Editing a nanobody against a thioredoxin-like protein

The target was a thioredoxin-like fold domain-containing protein from Anaeromyxobacter sp. PSR-1.

Target sequence: MPTIQVFGTGCAPCKTMLRNVETAVAELHLDLQVEQVTRVQKMLEAGITGTPTLMVNGEIKSVGRVLDVDAIKAILGASRAETSK

Starting nanobody, numbered sequentially along the chain: QVQLVESGGGLVQTGDSLRLSCAASGRTSSIEAMGWFRQAPGKERELVAAIDARDGDTYYADFAKGRFTISRDNAKNMLYLRMSSLKPEDTAVYYCAALASDPSLPPGQLRLYWGQGTQVTVSS

The two are predicted to dock like this:
């Protein structure tokens, strides 16, 4: 099952990133939920060194940047190609 | 930048209590979260406890629940870990860590800062 996680403590850039990821998922017509990870212990356990962080299928795709919808769609498209075996 | 210095480690007996301290300095108002990690010989570093710097919400690893207490003194910029009912399995280097913003980074990005660690040894 594909996983899409957005790590952030609820700051404004983190909220914008989450919204953009949800928009990208909707525009790609993906039937899945985006998990927002806001708990400090989860960030520390995952090795997160900055926020916001986008993680797809357990792989960190972006750190400390707010990606626009198109960039996220490109990342999600590439991840689907890698996992459609 | 944030600097973290741990203290309070040492050699103790099974069943003892010990309080670790971590003094934070530098841009301490930029800290969003703090925690304690430990690393035993031959093992990976593991989270012990964490505290959200804004709302004070805490988290404990299963092995720490009921025995360890994390707390923070904002006026003194100190983080504490009170450890009780210590066991030989608790022997490790304990590290203070902080997630904090930094003016050299883009807005919203946090950086993880580490102390040098303090040794805790629990003899049977």
């Amino acid at each position: 099952m594909p996983t899409i996680q957005v790590f952030g403590t609820g700051c404004a850039p983190c909220k914008t990133m989450l919204r953009n990821v949800e928009t990208a998922v909707a525009e790609l017509h993906l039937d899945l939920q985006v998990e927002q990870v806001t708990r400090v212990q989860k960030m520390l356990e995952a090795g997160i060194t900055g926020t916001p962080t986008l993680m797809v299928n357990g792989e960190i795709k972006s750190v400390g940047r707010v990606l626009d919808v198109d960039a996220i769609k490109a990342i999600l498209g590439a991840s689907r190609a890698e996992t459609s075996k | 930048q944030v600097q973290l210095v741990e203290s309070g480690g040492g050699l103790v007996q099974t069943g003892d209590s010990l309080r670790l301290s971590c003094a934070a300095s530098g841009r301490t108002s930029s800290i969003e979260a703090m925690g304690w990690f430990r690393q035993a010989p031959g093992k990976e570093r593991e989270l012990v406890a964490a505290i959200d710097a804004r709302d004070g919400d805490t988290y404990y690893a299963d092995f720490a629940k009921g025995r360890f207490t994390i707390s923070r003194d904002n006026a003194k910029n100190m983080l504490y870990l009170r450890m009780s009912s210590l066991k030989p399995e608790d022997t490790a280097v304990y590290y203070c860590a902080a997630l904090a913003s930094d003016p050299s980074l883009p807005p919203g990005q946090l950086r993880l800062y580490w102390g040098q660690g303090t040794q805790v040894t629990v003899s049977s």

All structures and effects on binding described here were computed, not measured.

The first round tried Gly108→Thr in the binder's CDR3. What this edit did, basically, was leave predicted binding as it was. Glycine had only grazed target Thr51 and Pro52, and threonine lay just as loosely against Cys11, Pro13 and Thr51. The starting design was retained.

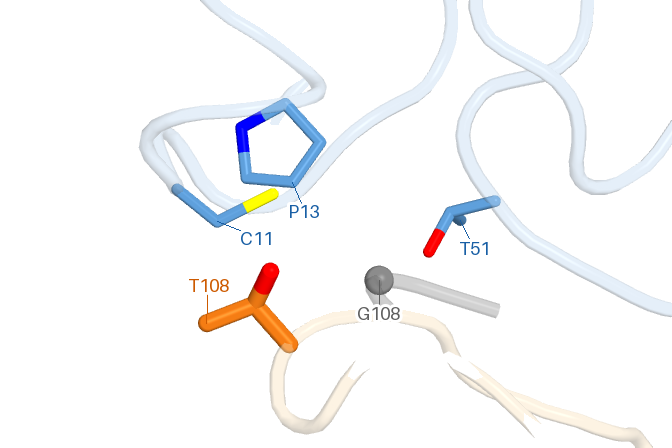
Gly108→Thr near target Cys11, Pro13 and Thr51, with the old residue gray, the new one orange and target residues blue. Throughout, dashed lines are the polar contacts of just the one model drawn; the description keeps to bonds found in a majority of the models.

Gly108→Phe + Arg111→Lys, both in CDR3, was predicted to be binding-neutral. The phenyl ring packed on target Cys11, while lysine, like arginine, only brushed target Thr49. Binder Leu47 also reached target Leu44, but the added packing brought no clear benefit, and neither edit was kept.

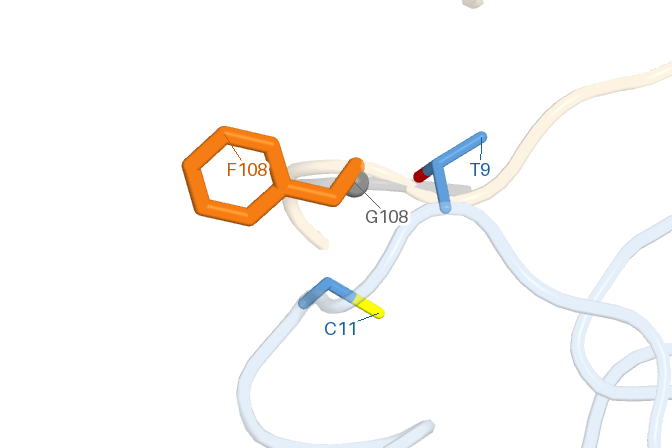
Gly108→Phe near target Thr9 and Cys11, with the old binder laid onto the new pose.

Once Ala50→Pro was in CDR2, predicted affinity was far higher. Alanine had scarcely reached Val40 and Leu44 on a target helix, whereas proline packed against Gln41 of that helix. Binder Ala33 gained contact with target Leu44, and binder Asp57 hydrogen-bonded to target Gln41 through both backbone and side chain. Proline's compact, rigid ring probably helped seat CDR2 against the helix. This became the best design so far.

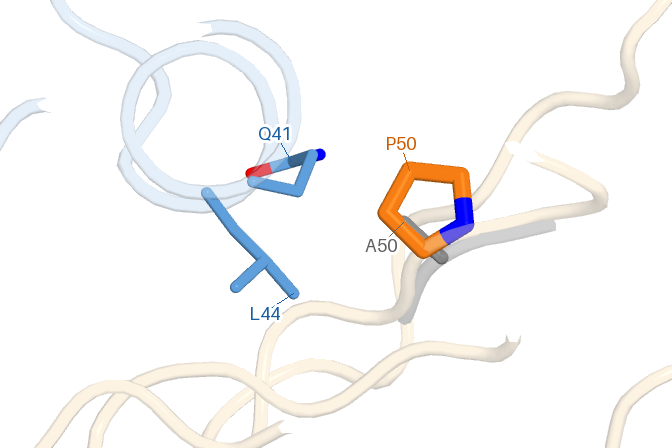
Ala50→Pro near target Gln41 and Leu44, with the old binder laid onto the new pose.

What Ser104→Tyr + Gly108→Arg did in CDR3 was boost predicted binding. Position 104 had no lasting target contact before or after. At 108, glycine's backbone hydrogen bond to target Thr51 gave way to arginine packing on target Gly10 and Cys11. Binder Pro106 now met target Pro13, and binder Gln109 engaged target Cys11 and the Thr51 backbone, although binder Leu110 lost target Thr49 and binder Tyr59 lost target Arg39. CDR3 seemed to have settled differently. The edits could not be credited separately, and both were carried forward.

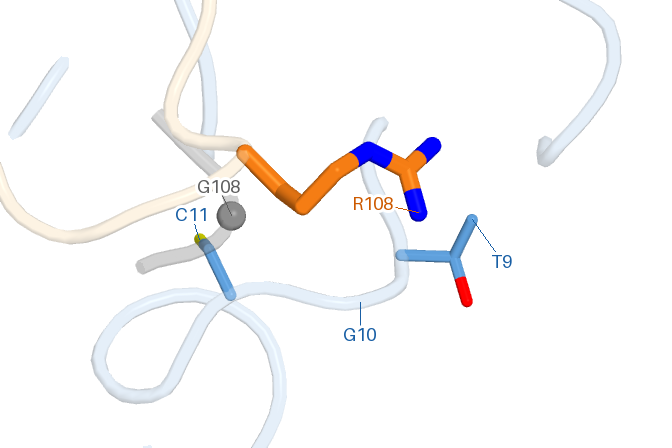
Gly108→Arg near target Thr9, Gly10 and Cys11, with the old binder laid onto the new pose.

The double reversion Pro50→Ala + Arg108→Gly was a large loss for predicted binding. Packing on target Gln41 and Leu44 at position 50, and on target Gly10 and Cys11 at 108, faded to glancing contacts. Binder Pro106 and Gln109 lost packing too, and binder Tyr59 lost its hydrogen bond to the target Gln41 backbone. Smaller residues apparently loosened both loops, and the edits were discarded.

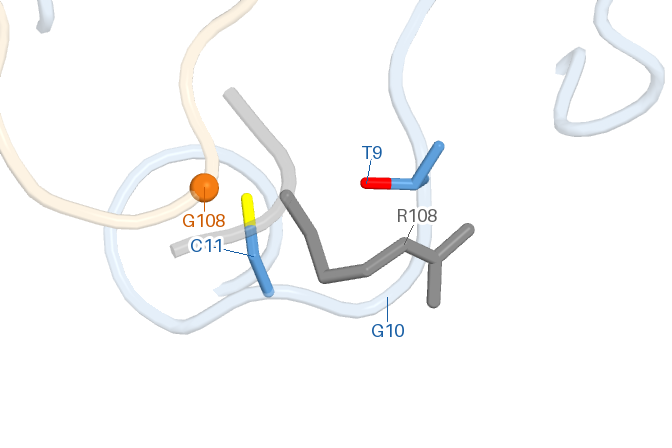
Arg108→Gly near target Thr9, Gly10 and Cys11.

With Tyr59→Ser + Pro106→Ala in the sequence, predicted affinity was higher. In CDR2, tyrosine had lain across target Gln41, Lys42 and Glu45, and serine kept only a hydrogen bond to Glu45. In CDR3, alanine packed on target Pro13 as proline had. Binder Arg108 moved from target Gly10 to pack on and hydrogen-bond with Thr9, while binder Gln109 lost its packing on target Thr51. The aromatic ring was evidently dispensable, and alanine may have let CDR3 adjust. The pair joined the best design so far.

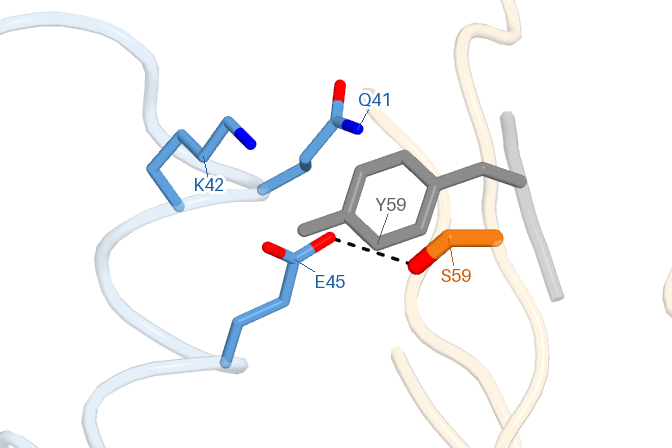
Tyr59→Ser near target Gln41, Lys42 and Glu45.

Glu32→His in CDR1 + Ala53→Val in CDR2 basically left predicted binding as it was. Histidine touched target Val40 more lightly than glutamate had, though binder Leu99 gained packing there, and position 53 stayed clear of the target. Binder Arg108 traded its contacts with target Thr9 for Gly10 without evident cost, suggesting that those hydrogen bonds were not essential. Neither edit was kept.

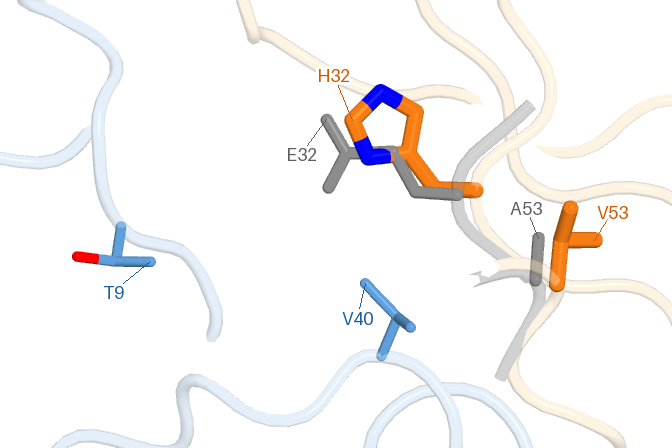
Glu32→His + Ala53→Val, with target Thr9 and Val40.

Arg108→Gly + Leu110→Met was a predicted loss for binding. Glycine gave up arginine's packing and hydrogen bonds at target Thr9. Methionine preserved the CDR3 backbone's bonds to target Thr51, but packed on Val40, Met43 and Thr51 instead of Thr9. Leaving Thr9 without either partner may have mattered, and the pair was dropped.

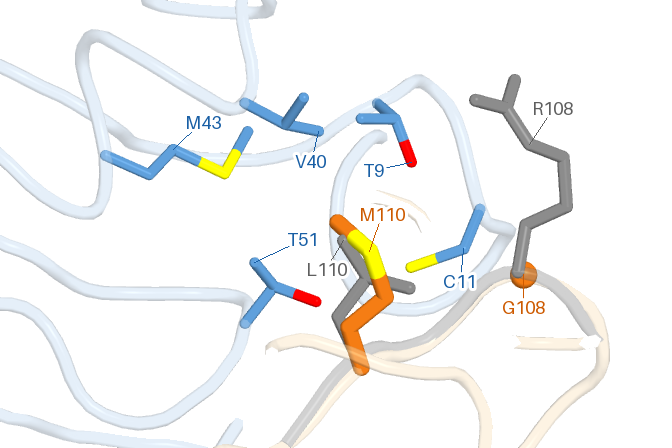
Arg108→Gly + Leu110→Met near target Thr9, Cys11, Val40, Met43 and Thr51.

Once Asp57→Trp + Pro107→Ile was in place, predicted affinity was lower. Aspartate in CDR2 had formed a salt bridge with target Arg39 and a hydrogen bond with Gln41. Tryptophan, uncharged and bulky, kept only the packing on Gln41. CDR3 position 107 grazed target Cys11 either way, so the lost polar contacts were the likelier cause. The edits were set aside.

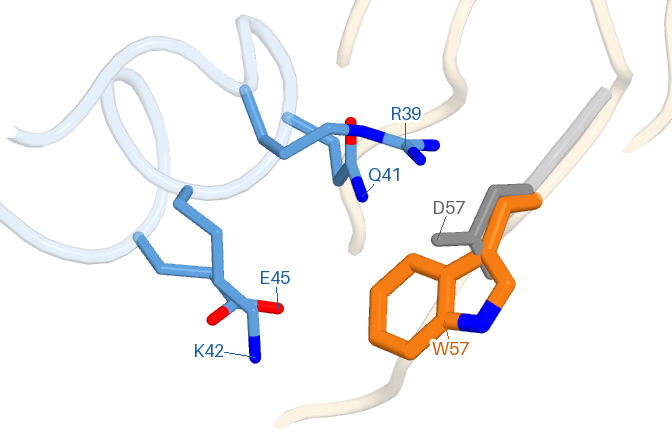
Asp57→Trp near target Arg39, Gln41, Lys42 and Glu45.

What Arg108→Thr + Leu110→His did was sharply reduce predicted binding. Both original residues had packed on target Thr9, and Leu110 had also paired its backbone with target Thr51. The variant could not be placed reliably on the target, so its contacts offered no explanation. It was not kept.

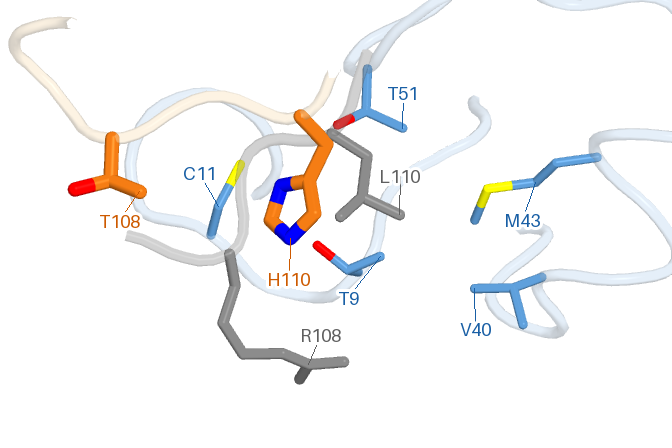
Arg108→Thr + Leu110→His laid onto the earlier design's pose, near target Thr9, Cys11, Val40, Met43 and Thr51.

Thr58→Pro in CDR2 + Leu99→Tyr in CDR3 was a loss for predicted binding. Proline gave up a faint contact with target Gln41. Tyrosine kept leucine's packing on target Met43 and Leu44, added Val40, and hydrogen-bonded to the backbones of Met43 and Ile48. However, binder Pro50 lost target Leu44, and binder Asp57 lost its salt bridge and its packing on target Gln41. Either edit could have displaced CDR2, and both were dropped.

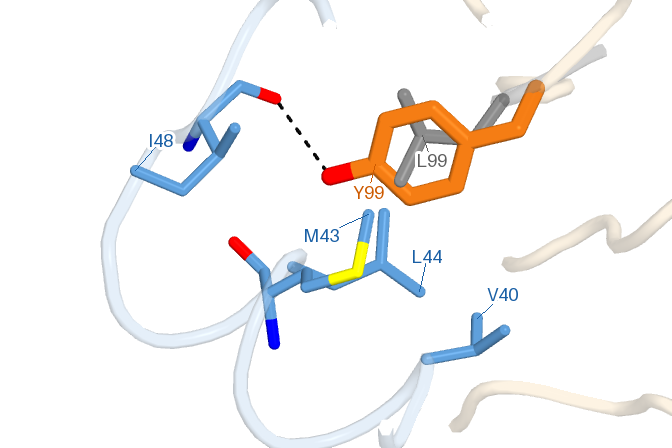
Leu99→Tyr near target Val40, Met43, Leu44 and Ile48.

With Arg108→Tyr + Leu112→Asn in CDR3, predicted affinity was far lower. Arginine had engaged target Thr9, while leucine had packed on target Thr49 and bonded to it backbone to backbone. No trustworthy pose emerged for the variant. Polar asparagine may have replaced leucine's packing poorly, but this remained conjecture. The pair was discarded.

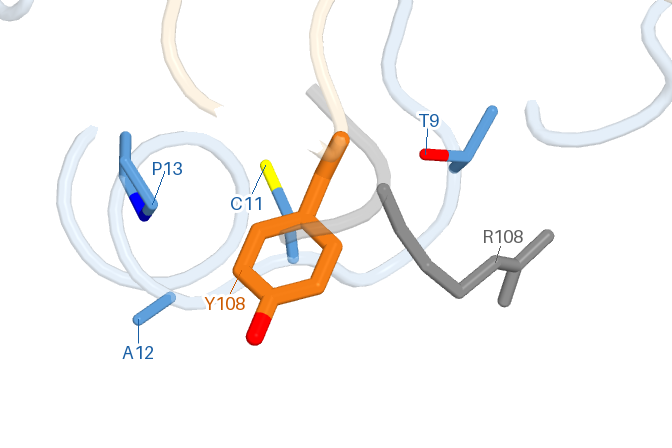
Arg108→Tyr near target Thr9, Cys11, Ala12 and Pro13.

Ala53→Val on its own basically left predicted binding unchanged. Neither side chain made a persistent contact from this CDR2 position, so the extra methyl groups presumably had nothing to act on. Alanine stayed.

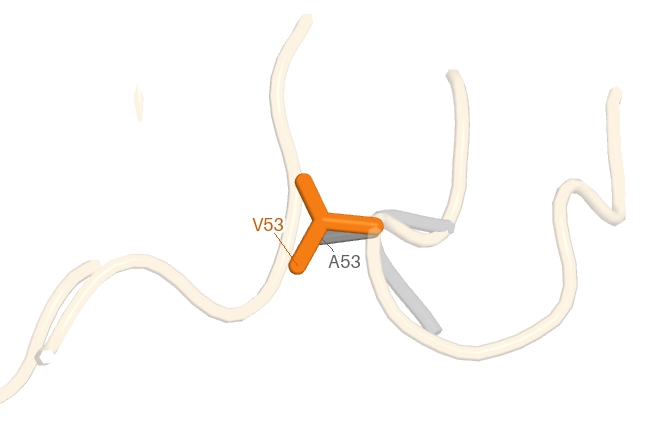
Ala53→Val, with no target residue close enough to be drawn.

Leu110→Tyr was a predicted loss for binding. The backbone bonds to target Thr51 survived, but the ring packed on Val40 and Thr51 rather than Thr9. Binder Arg108 lost its hydrogen bonds to target Thr9, and binder Asp57 its packing on target Gln41. As with methionine, the longer side chain had left Thr9, suggesting that leucine's size and shape suited this space. Leucine was retained.

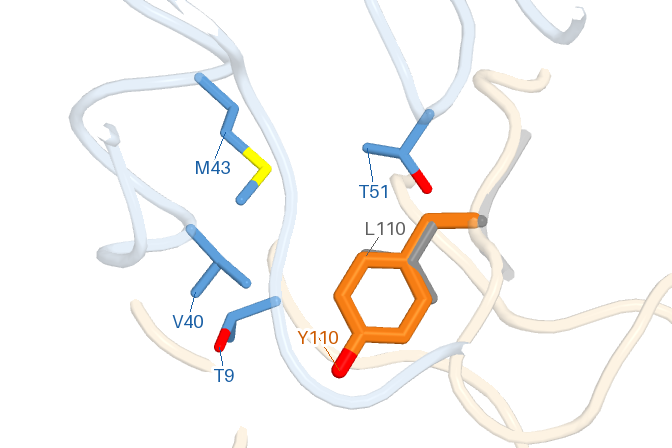
Leu110→Tyr near target Thr9, Val40, Met43 and Thr51.

Once Ser59→Met + Leu99→Val was in the sequence, predicted affinity was far lower. Methionine replaced serine's hydrogen bond to target Glu45 with packing, a poor match for a carboxylate. The shorter valine touched target Val40 and Leu44 but no longer Met43. Binder Arg108 again slipped from target Thr9 to Gly10, a shift tolerated earlier, so the changes along the helix seemed more likely responsible. Neither edit was kept.

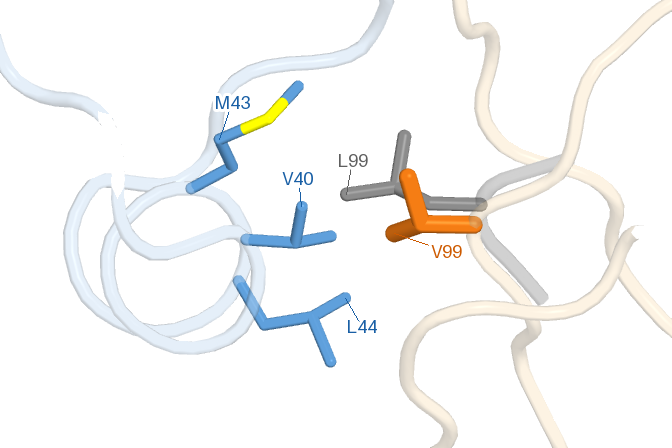
Leu99→Val near target Val40, Met43 and Leu44.

What Pro50→Lys + Ala106→Met did was greatly reduce predicted binding. Proline had nestled against target Gln41 and Leu44, and alanine against target Pro13. The variant's placement was too uncertain to yield contacts, though long, flexible side chains may not have fitted where compact ones had. The edits were rejected.

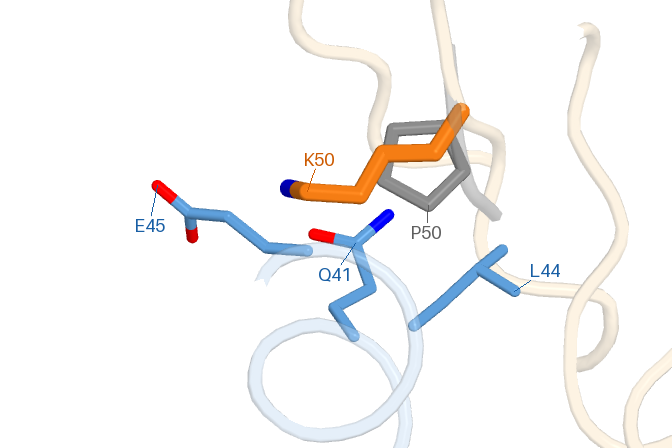
Pro50→Lys near target Gln41, Leu44 and Glu45.

Pro50→Ala + Arg108→Gly, now tried alongside Ser59 and Ala106, was a loss for predicted binding, though smaller than before. Alanine held target Leu44 but not Gln41, and glycine kept only its backbone hydrogen bond to target Thr9. These surviving contacts may have softened the loss. The reversions were not adopted.

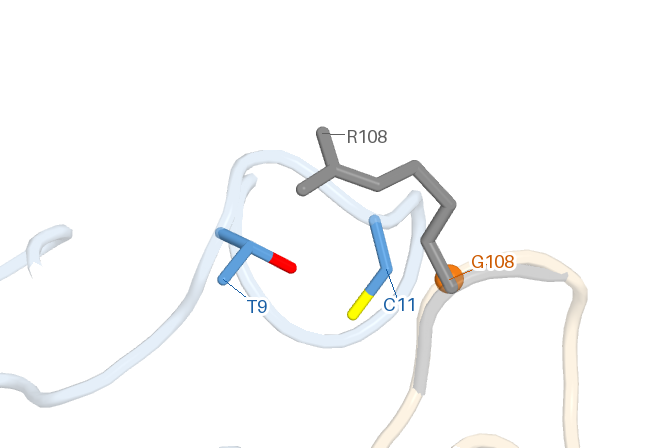
Arg108→Gly near target Thr9 and Cys11.

The best design overall carried Ala50→Pro + Tyr59→Ser + Ser104→Tyr + Pro106→Ala + Gly108→Arg. It was predicted to bind far better than the starting nanobody, with a confidently modelled interface.

Final sequence: QVQLVESGGGLVQTGDSLRLSCAASGRTSSIEAMGWFRQAPGKERELVAPIDARDGDTSYADFAKGRFTISRDNAKNMLYLRMSSLKPEDTAVYYCAALASDPYLAPRQLRLYWGQGTQVTVSS

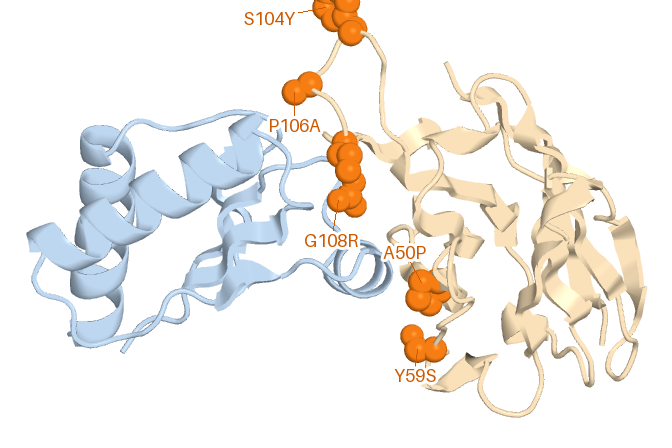
The final complex, with the target pale blue, the binder pale orange and side chains that differ from the start as orange spheres.

Along the target helix from Val40 to Glu45, the predictions favored compact or nonpolar packing with polar partners beside it. Binder Pro50, against target Gln41 and Leu44, had the clearest support. Binder Leu99 covered target Met43 and Leu44, with Ala33 and framework Phe37 also meeting Leu44. The preferred design placed an acidic residue at 57 for target Arg39 and Gln41, and a small hydrogen-bonding residue at 59 for target Glu45.

At the target's loops, the predictions favored a CDR3 with Arg108 and Leu110 against target Thr9, Gln109 against target Cys11, and the backbones of Leu110 and Leu112 paired with target Thr51 and Thr49. A small residue at 106 sufficed for target Pro13. Tyrosine at 110 was disfavored on its own. Combinations that removed Pro50, resized Leu99, put nonpolar bulk at 57 or 59, or made 110 or 112 polar also fared worse, although those edits were not tested separately.